# Designing a nanobody against EspG

The target was the bacterial ESX secretion-associated protein EspG.

Target sequence: MRFALSRLEFDLCWEHLKLGEYPTILTISSHGATSDERRALLAGAWRGLAARGLVERSDLDPRLAGWLELLARPEREVDARLRLDDGPRIRAVAAARRGHAVLAMLTTETLVLQRIDESGLADAVVSLLPTHQTPRSRSISLLATDLEKAASVAGASASKMELALRDNGVPRPDAQKIASVLGGVTRMGQFGTAVRPLRNGSPGPRVRGPYAVSFYDTEEGRWQFTRRPSGDGRDWSTLSPADHQRLVHSVSELLSATG

Starting nanobody, numbered sequentially: QVQLVESGGGLVQAGGSLRLSCAASGLIFSRYAMGWFRQAPGKEREFVAAIFTGGNTNYADSVKGRFTISRDNSKNTQYLQMNSLKPEDTAVYYCAASMTLLVGNARFYEYWGQGTQVTVSS

Modelled complex:
């Protein structure tokens, strides 16, 4: 089961259901420069939804309504901010409440809603990525502060990045790989998590995950990147070859660590 | 919605100073490297300065020693202090936010402000 709404239709449905503020990941601008223009635009959108069978007797399709209500107040969510080509950014969220789950994908023109399994939130967002190969390379870990210092010297230059990493004591093969990956990014994105822990059966305050999982695609393949605290009290950055299962595992681990 | 809103632009005489601000909303500010780019009429947008999440900075050669970038995570705001301004600094200045480490490259910035005009007269 899948719904596709224009941004105008999404604006209309959200207002009709009186859901209040949008979740940050799904925020759109209000339509209509004047009250009269807005009223006309929304009336037209309502008729369009009715022609598509999504309205009956002044009510939205109950499944569509239920999914939008879930998105307004999820118990658990995984969000994605993706740049998959030279086009617009994609914003997505996989959200769960009371055994039900929905994937929402927002582009410049449309919102797409799709039912998913509540156990598959990470898989749902990672599955938005195009197929890509997995590099045959080892993982590289280094202090996050050393990486940032090298990046601050490098500016826009991958070759300066490699040199700065080597100057900080990073072995040449690792410095070359980090610089090659960062300089060759063609697709990228970041996954984050949030939960609302239950209090007597009701969702409590929203708690965000403690870090994010990033990916970078290069000609060589797909890489995962994280910055995480470690037992030594310092943050470590890790760049790893990643297939689908690695990314899903990492995002799922982040979700389990949230809250 | 993610918004980056610049302020503090205006007209100033050569040798003068301006301080630009950029207020961010709708994102987790502390997770982003922040940057400034500028675009003069008929020219391509060019990098000016960036500040990483850990506070390290990078500057274009043309502004080193004259401009200072800073950030205040508690206010979700970054700043560009511009001293010793020259007519060639005249441009629209854009605030931008990046999740990557190659902050001198405009293609790696996910979010952009609408820009603020800086005009430096002789």
């Amino acid at each position: 089961m899948r719904f596709a709404l224009s941004r105008l239709e999404f604006d209309l449905c959200w207002e009709h259901l009186k859901l209040g503020e949008y979740p940050t990941i799904l925020t759109i601008s209000s339509h209509g420069a004047t009250s009269d223009e807005r009223r006309a635009l929304l009336a037209g959108a309502w008729r369009g939804l009715a022609a598509r069978g999504l309205v009956e007797r002044s009510d939205l399709d109950p499944r569509l309504a239920g999914w939008l209500e879930l998105l307004a107040r999820p118990e658990r969510e995984v969000d994605a901010r993706l740049r998959l080509d030279d086009g617009p950014r994609i914003r997505a969220v996989a959200a769960a409440r009371r055994g039900h789950a929905v994937l929402a994908m927002l582009t410049t023109e449309t919102l797409v809603l799709q039912r998913i399994d509540e156990s598959g939130l990470a898989d749902a967002v990672v599955s938005l990525l195009p197929t890509h190969q997995t590099p045959r390379s080892r993982s590289i870990s280094l202090l996050a502060t050393d990486l940032e210092k090298a990046a601050s010297v490098a500016g826009a230059s991958a070759s300066k990045m490699e040199l700065a990493l080597r100057d900080n004591g990073v072995p040449r093969p690792d410095a070359q790989k980090i610089a090659s990956v960062l300089g060759g990014v063609t697709r990228m994105g970041q996954f984050g998590t949030a939960v609302r822990p239950l209090r007597n059966g009701s969702p409590g305050p929203r708690v965000r995950g403690p870090y994010a999982v990033s990916f970078y695609d290069t000609e060589e393949g797909r890489w995962q990147f994280t910055r995480r605290p470690s037992g030594d009290g310092r943050d470590w950055s890790t760049l790893s070859p990643a297939d689908h299962q690695r990314l899903v595992h990492s995002v799922s681990e982040l979700l389990s660590a949230t809250g | 919605q993610v918004q980056l809103v610049e302020s503090g632009g205006g007209l100033v005489q050569a040798g003068g100073s301006l301080r630009l601000s950029c207020a961010a909303s709708g994102l987790i500010f502390s997770r982003y490297a922040m940057g400034w780019f500028r675009q003069a009429p008929g020219k391509e947008r060019e990098f000016v300065a960036a500040i990483f999440t850990g506070g390290n900075t990078n500057y274009a050669d043309s502004v080193k020693g004259r401009f200072t970038i800073s950030r205040d995570n508690s206010k979700n705001t970054q700043y560009l202090q511009m001293n010793s301004l020259k007519p060639e600094d005249t441009a629209v200045y854009y605030c931008a936010a990046s999740m990557t480490l190659l902050v001198g490259n405009a293609r790696f910035y996910e979010y952009w402000g609408q820009g603020t005009q800086v005009t430096v007269s002789s």

Every structure and outcome here was predicted by computer, without laboratory measurement.

## Round 1: G55R/N56S/F108W

In the binder's CDR2 loop, Gly55 grazed target Glu148 and Asn56 hydrogen-bonded to it. In CDR3, Phe108 rested against target Val185 and Met188. Given G55R/N56S/F108W, binding was expected to improve, and the variant became the running best.

Arg55 remained peripheral, but Ser56 engaged target Glu148 through both side chain and backbone, and the broader Trp108 ring also reached target Arg83. Either gain could have helped, although no replacement was tested alone.

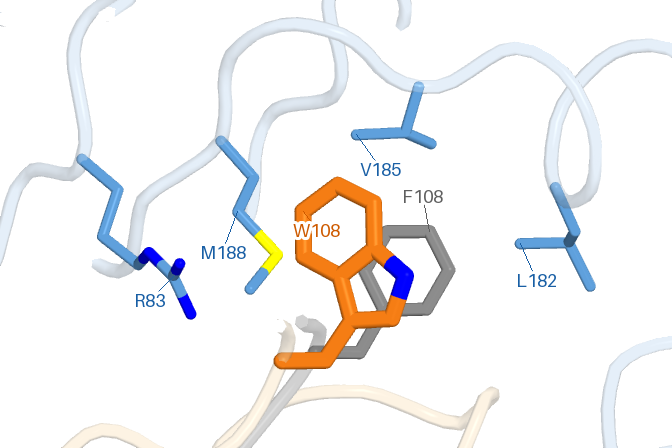
F108W, with the old side chain gray, the new one orange, and target Arg83, Leu182, Val185 and Met188 blue. These views use one predicted model apiece and draw its polar contacts as dashes; the description keeps to bonds found in a majority of the models.

## Round 2: F52N/M99H

Phe52 in CDR2 covered target Glu148, Ala151 and Ser152, while Met99 in CDR3 touched target Gln190. Predicted binding of the F52N/M99H variant was far weaker than that of the running best.

No reliable pose emerged. Both replacements made hydrophobic side chains polar, so a loss of nonpolar packing was a plausible cause.

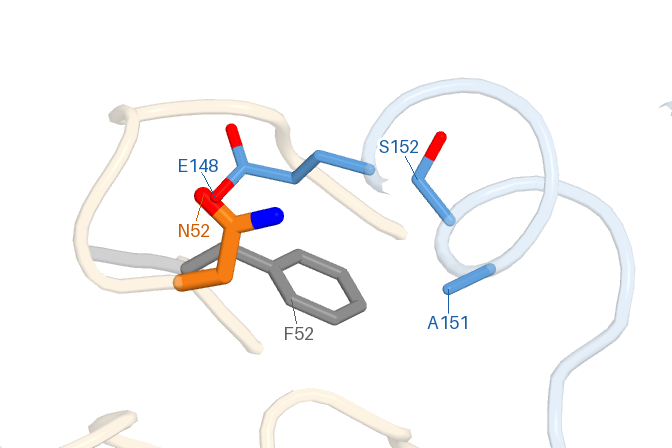
F52N laid onto the earlier pose, beside target Glu148, Ala151 and Ser152.

## Round 3: R55K/Y109Q

Arg55 in CDR2 only brushed target Glu148, and Tyr109 in CDR3 skimmed target Arg83 and Arg89. Compared with the running best, R55K/Y109Q produced tighter predicted binding and was carried forward.

Both new side chains stayed marginal. Elsewhere, binder Leu102 gained packing against target Ala156 and Met161, and binder Val103 formed a backbone hydrogen bond with target Gly155. The benefit may have come indirectly, from better seating of CDR3.

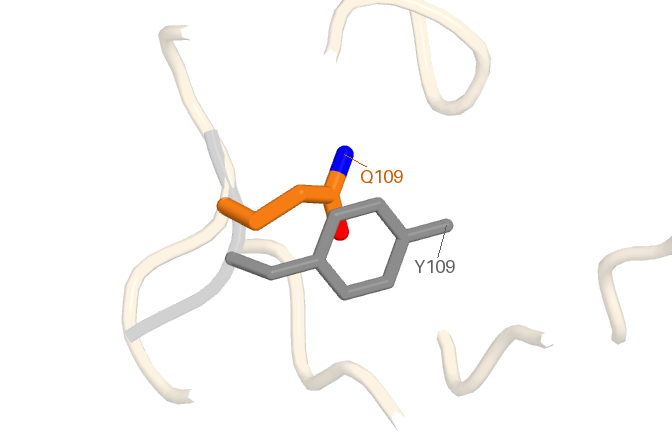
Y109Q, with no target residue near enough to draw.

## Round 4: Q109Y

This replacement restored tyrosine at binder position 109, where glutamine lightly touched target Arg83 and Arg89. Set against the running best, the variant was predicted to bind more weakly.

Tyr109 made no lasting contact. Some contacts appeared elsewhere, but binder Phe52 lost target Ala151 and binder Gly54 lost its hydrogen bond to target Glu148. This reversal isolated a preference for glutamine, probably an indirect one, and Gln109 stayed.

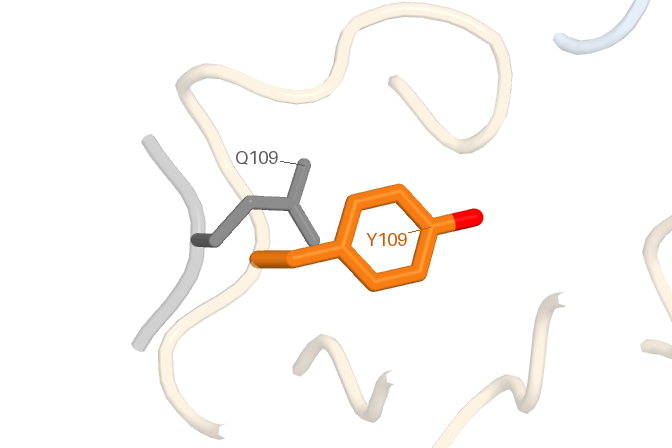
Q109Y, with no target residue within drawing range.

## Round 5: L27A/T57S

Leu27 in CDR1 had faint contact with target Thr24, as did Thr57 in CDR2 with target Ser152. For predicted binding, L27A/T57S was strongly detrimental.

Ala27 still grazed the target, but Ser57 had no stable contact. The pose shifted, separating binder Ile28 from target Arg208 and binder Phe52 from target Ala151. The original residues may have supported their loops, since their direct contacts hardly explained so large an effect.

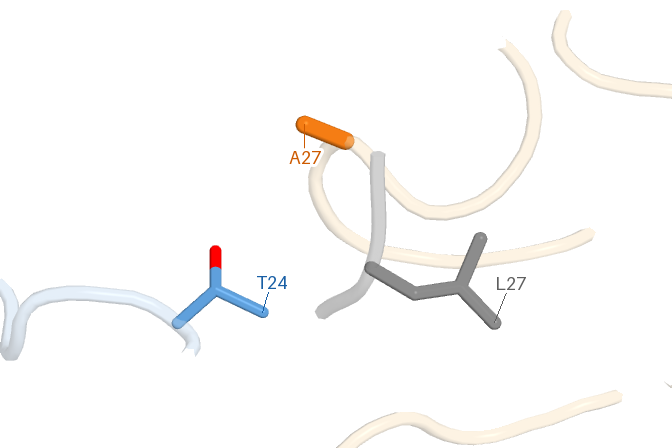
L27A near target Thr24, with the old binder laid onto the new pose.

## Round 6: G26P/W108V

Gly26 in CDR1 skirted target Thr24, Thr27 and Arg91, while binder Trp108 lay across target Arg83, Val185, Thr186 and Met188. Computationally, the binder carrying G26P/W108V bound much less favorably than the running best.

Pro26 settled against target Thr27, but Val108 kept only a glancing contact with target Arg83. Valine was probably too small to span that patch, although proline's backbone restriction could also have contributed.

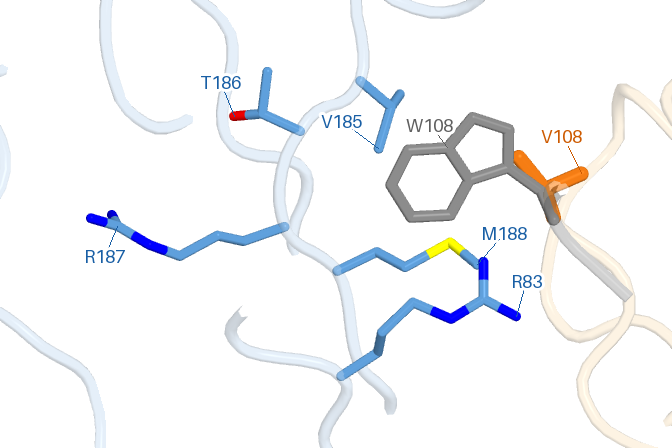
W108V with target Arg83, Val185, Thr186, Arg187 and Met188.

## Round 7: N58S

Asn58 in CDR2 leaned against target Ser152. With N58S, improved binding was expected, and this variant became the running best.

Ser58 kept the packing and added a hydrogen bond to the backbone of target Ser152. Its shorter side chain apparently placed a hydroxyl at a suitable distance from the helix.

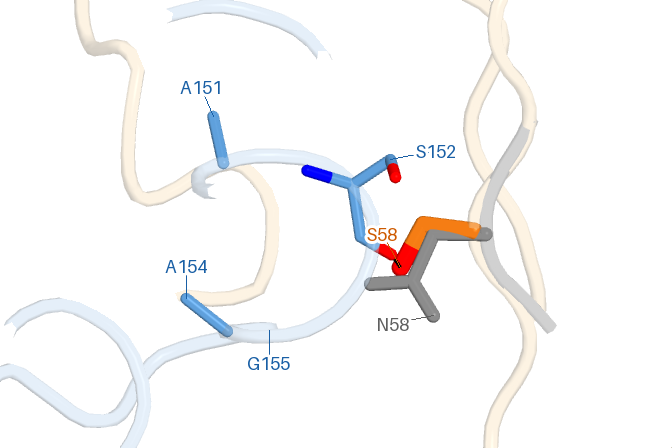
N58S with target Ala151, Ser152, Ala154 and Gly155.

## Round 8: F52W/Y111I

Binder Phe52 sat on target Glu148, Ala151 and Ser152, and Tyr111 in CDR3 just reached target Arg91. The F52W/Y111I variant's modelled binding was much weaker than that of the running best.

Trp52 missed target Ala151, Ile111 made no persistent contact, and binder Ser56 lost part of its hold on target Glu148. The larger ring may have fitted the helix poorly, but its effect could not be separated from that of Y111I.

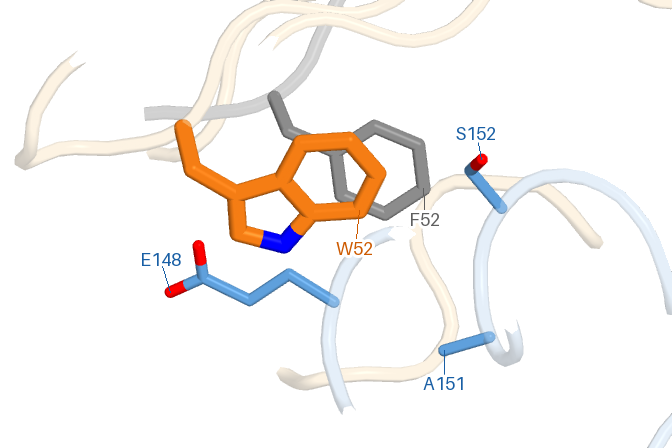
F52W with target Glu148, Ala151 and Ser152.

## Round 9: T53N

Thr53 in CDR2 made only slight contact with target Glu148. T53N produced predicted binding about equivalent to that of the running best, so threonine was retained.

Asn53 touched the same residue just as lightly. Exchanging small polar side chains at this edge seemed to matter little.

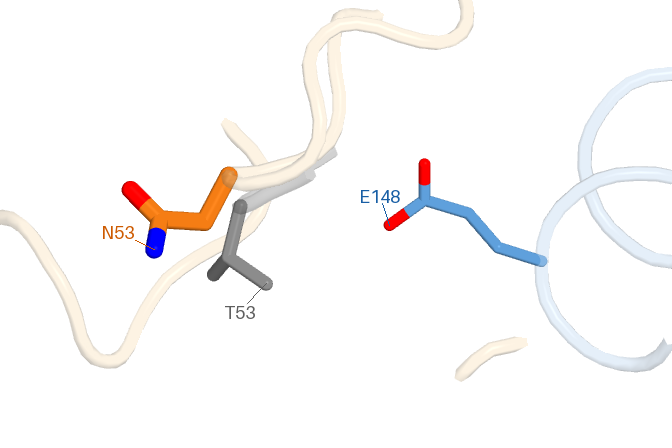
T53N beside target Glu148.

## Round 10: L101G

Leu101 in CDR3 nestled among target Leu147, Ala151 and Leu182. Versus the running best, the L101G variant was predicted to bind far more weakly.

Gly101 merely brushed target Glu148 and Ala151, and the binder moved. Removing the side chain probably left a hydrophobic patch uncovered and may also have loosened the loop.

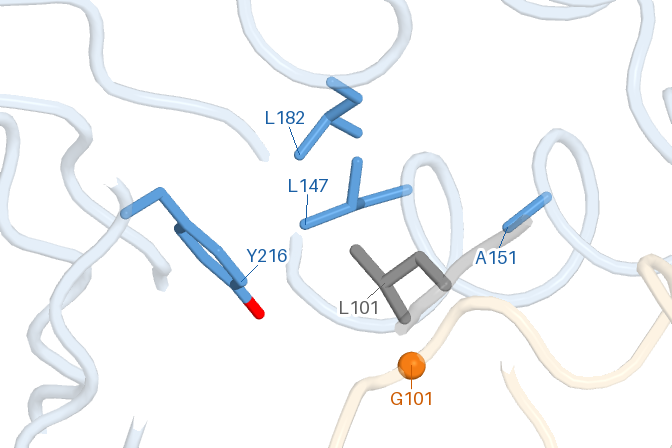
L101G with target Leu147, Ala151, Leu182 and Tyr216.

## Round 11: G54R/N105W

The backbone of Gly54 in CDR2 hydrogen-bonded to target Glu148, while Asn105 in CDR3 grazed target Ala156. As far as computed binding went, G54R/N105W was highly detrimental.

Arg54 formed a salt bridge with target Asp235 but approached the positive target Arg227. Trp105 packed against target Ala156, Met161 and Gly183 and hydrogen-bonded to Gly155. Meanwhile, binder positions 54 and 56 lost their backbone bonds to target Glu148. Those losses and charge repulsion may have outweighed the new contacts.

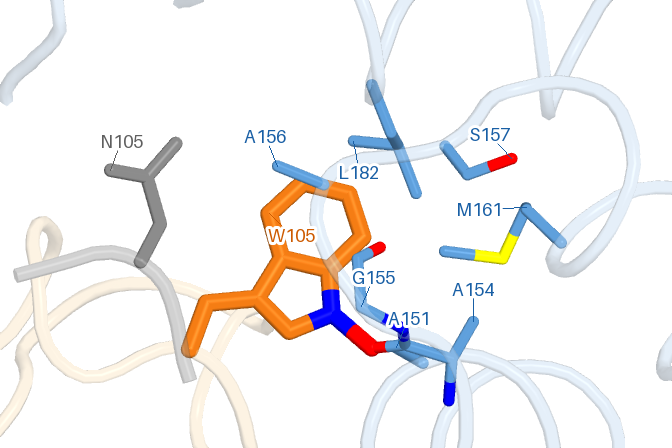
N105W with target residues including Gly155, Ala156 and Met161.

## Round 12: L102T

Leu102 in CDR3 fitted against target Ala156, Ala158, Met161 and Leu182. Computationally, the binder carrying L102T compared very unfavorably with the running best.

Thr102 touched target Met188 instead, and binder Val103 and Gly104 lost their backbone hydrogen bonds with target Gly155. Threonine was probably too short and polar to anchor the loop.

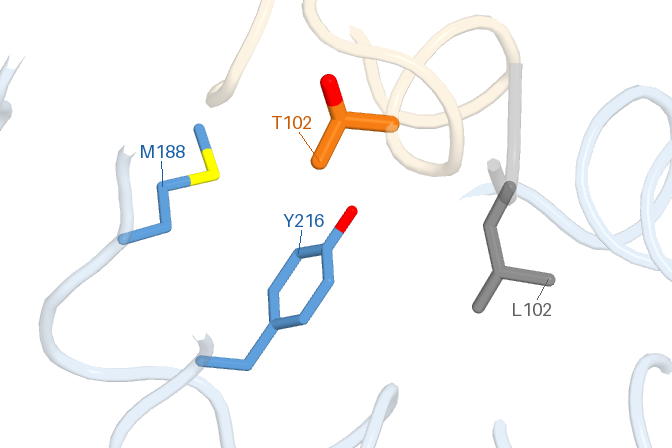
L102T with target Met188 and Tyr216, the old binder laid onto the new pose.

## Round 13: L102E

Binder Leu102, on the same nonpolar target patch, was next replaced with glutamate. Given L102E, binding was expected to be greatly diminished relative to the running best.

Glu102 hydrogen-bonded to the backbone of target Gly183, but the bonds to target Gly155 disappeared again. Together, the two replacements suggested that this site needed hydrophobic bulk, and that length alone was insufficient.

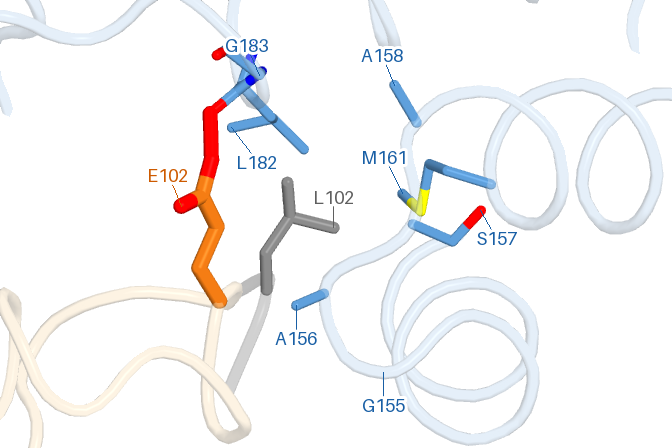
L102E with target Gly155, Ala156, Ser157, Ala158, Met161, Leu182 and Gly183.

## Round 14: I28M/N105Y/Y111R

Ile28 in CDR1 contacted target Thr24, Ile25 and Arg208. Binder Asn105 and Tyr111 skimmed target Ala156 and Arg91, respectively. Predicted binding of the I28M/N105Y/Y111R variant fell far below that of the running best.

Met28 lost target Ile25, and Tyr105 packed against target Ala156 while binder Leu102 lost that contact. Arg111 brought positive charge near target Arg91. Poorer packing, repulsion or both could have been responsible.

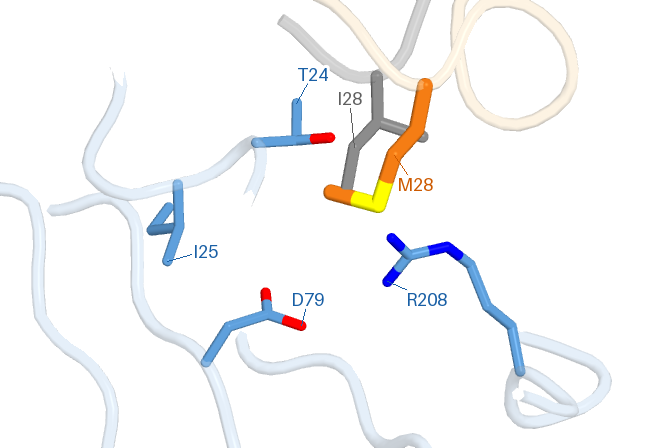
I28M with target Thr24, Ile25, Asp79 and Arg208.

## Round 15: I28Y/Y32E/M99D

In CDR1, Ile28 met target Thr24, Ile25 and Arg208, and Tyr32 hydrogen-bonded to target Arg81. Binder Met99 lay against target Met188 and Gly189. I28Y/Y32E/M99D produced much looser predicted binding than the running best.

Tyr28 lost target Ile25, while Glu32 and Asp99 both formed salt bridges with target Arg81. The pose shifted, and CDR2 lost backbone bonds to target Glu148. Charge pairing apparently could not compensate for the disrupted fit.

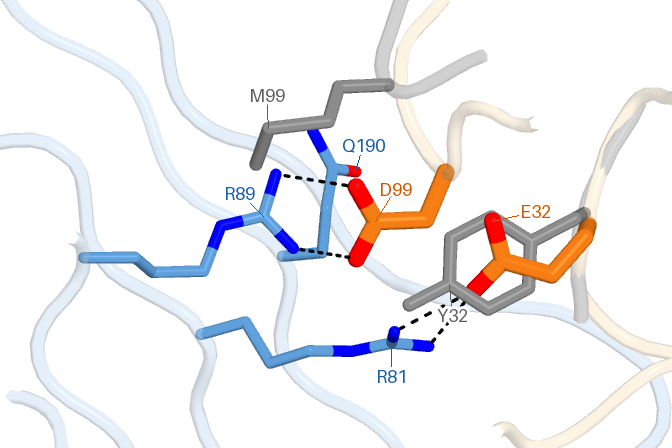
M99D/Y32E with target Arg81, Arg89 and Gln190, the old binder laid onto the new pose.

## The resulting design

The overall best came from round 7 and carried G55K/N56S/N58S/F108W/Y109Q. It was predicted to bind far better than the starting nanobody, with a confidently modelled interface.

Final sequence: QVQLVESGGGLVQAGGSLRLSCAASGLIFSRYAMGWFRQAPGKEREFVAAIFTGKSTSYADSVKGRFTISRDNSKNTQYLQMNSLKPEDTAVYYCAASMTLLVGNARWQEYWGQGTQVTVSS

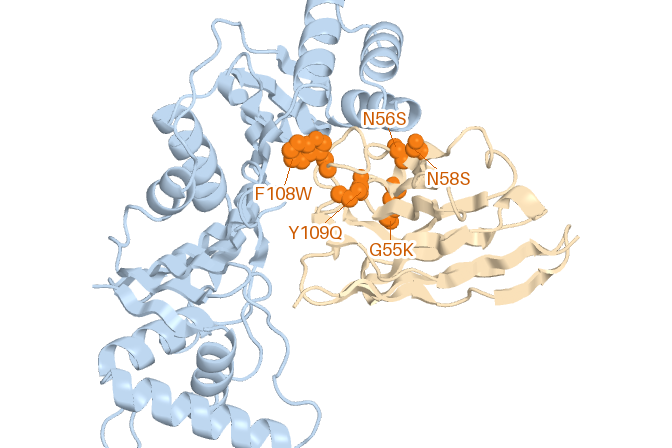
The final complex, with the target pale blue, the binder pale orange and side chains that differ from the start as orange spheres.

## What EspG wanted from a binder

The predictions favored hydrophobic anchors in CDR3. Single replacements supported Leu101 against target Leu147, Ala151 and Leu182, and Leu102 in the patch around target Met161, alongside backbone bonds to target Gly155. Combined replacements pointed less firmly to a large aromatic at binder position 108, phenylalanine at 52, isoleucine at 28 and methionine at 99.

In CDR2, the predictions favored small residues hydrogen-bonding to the target helix: Gly54 and Ser56 at target Glu148, and Ser58 at target Ser152. Binder position 53 tolerated asparagine, and 109 favored glutamine over tyrosine despite little direct contact.

They argued against shrinking or charging the leucine anchors and, more tentatively, against placing arginine beside target arginines or trimming binder Leu27 and Thr57 together. New salt bridges brought no net predicted benefit when existing packing or backbone hydrogen bonds were lost.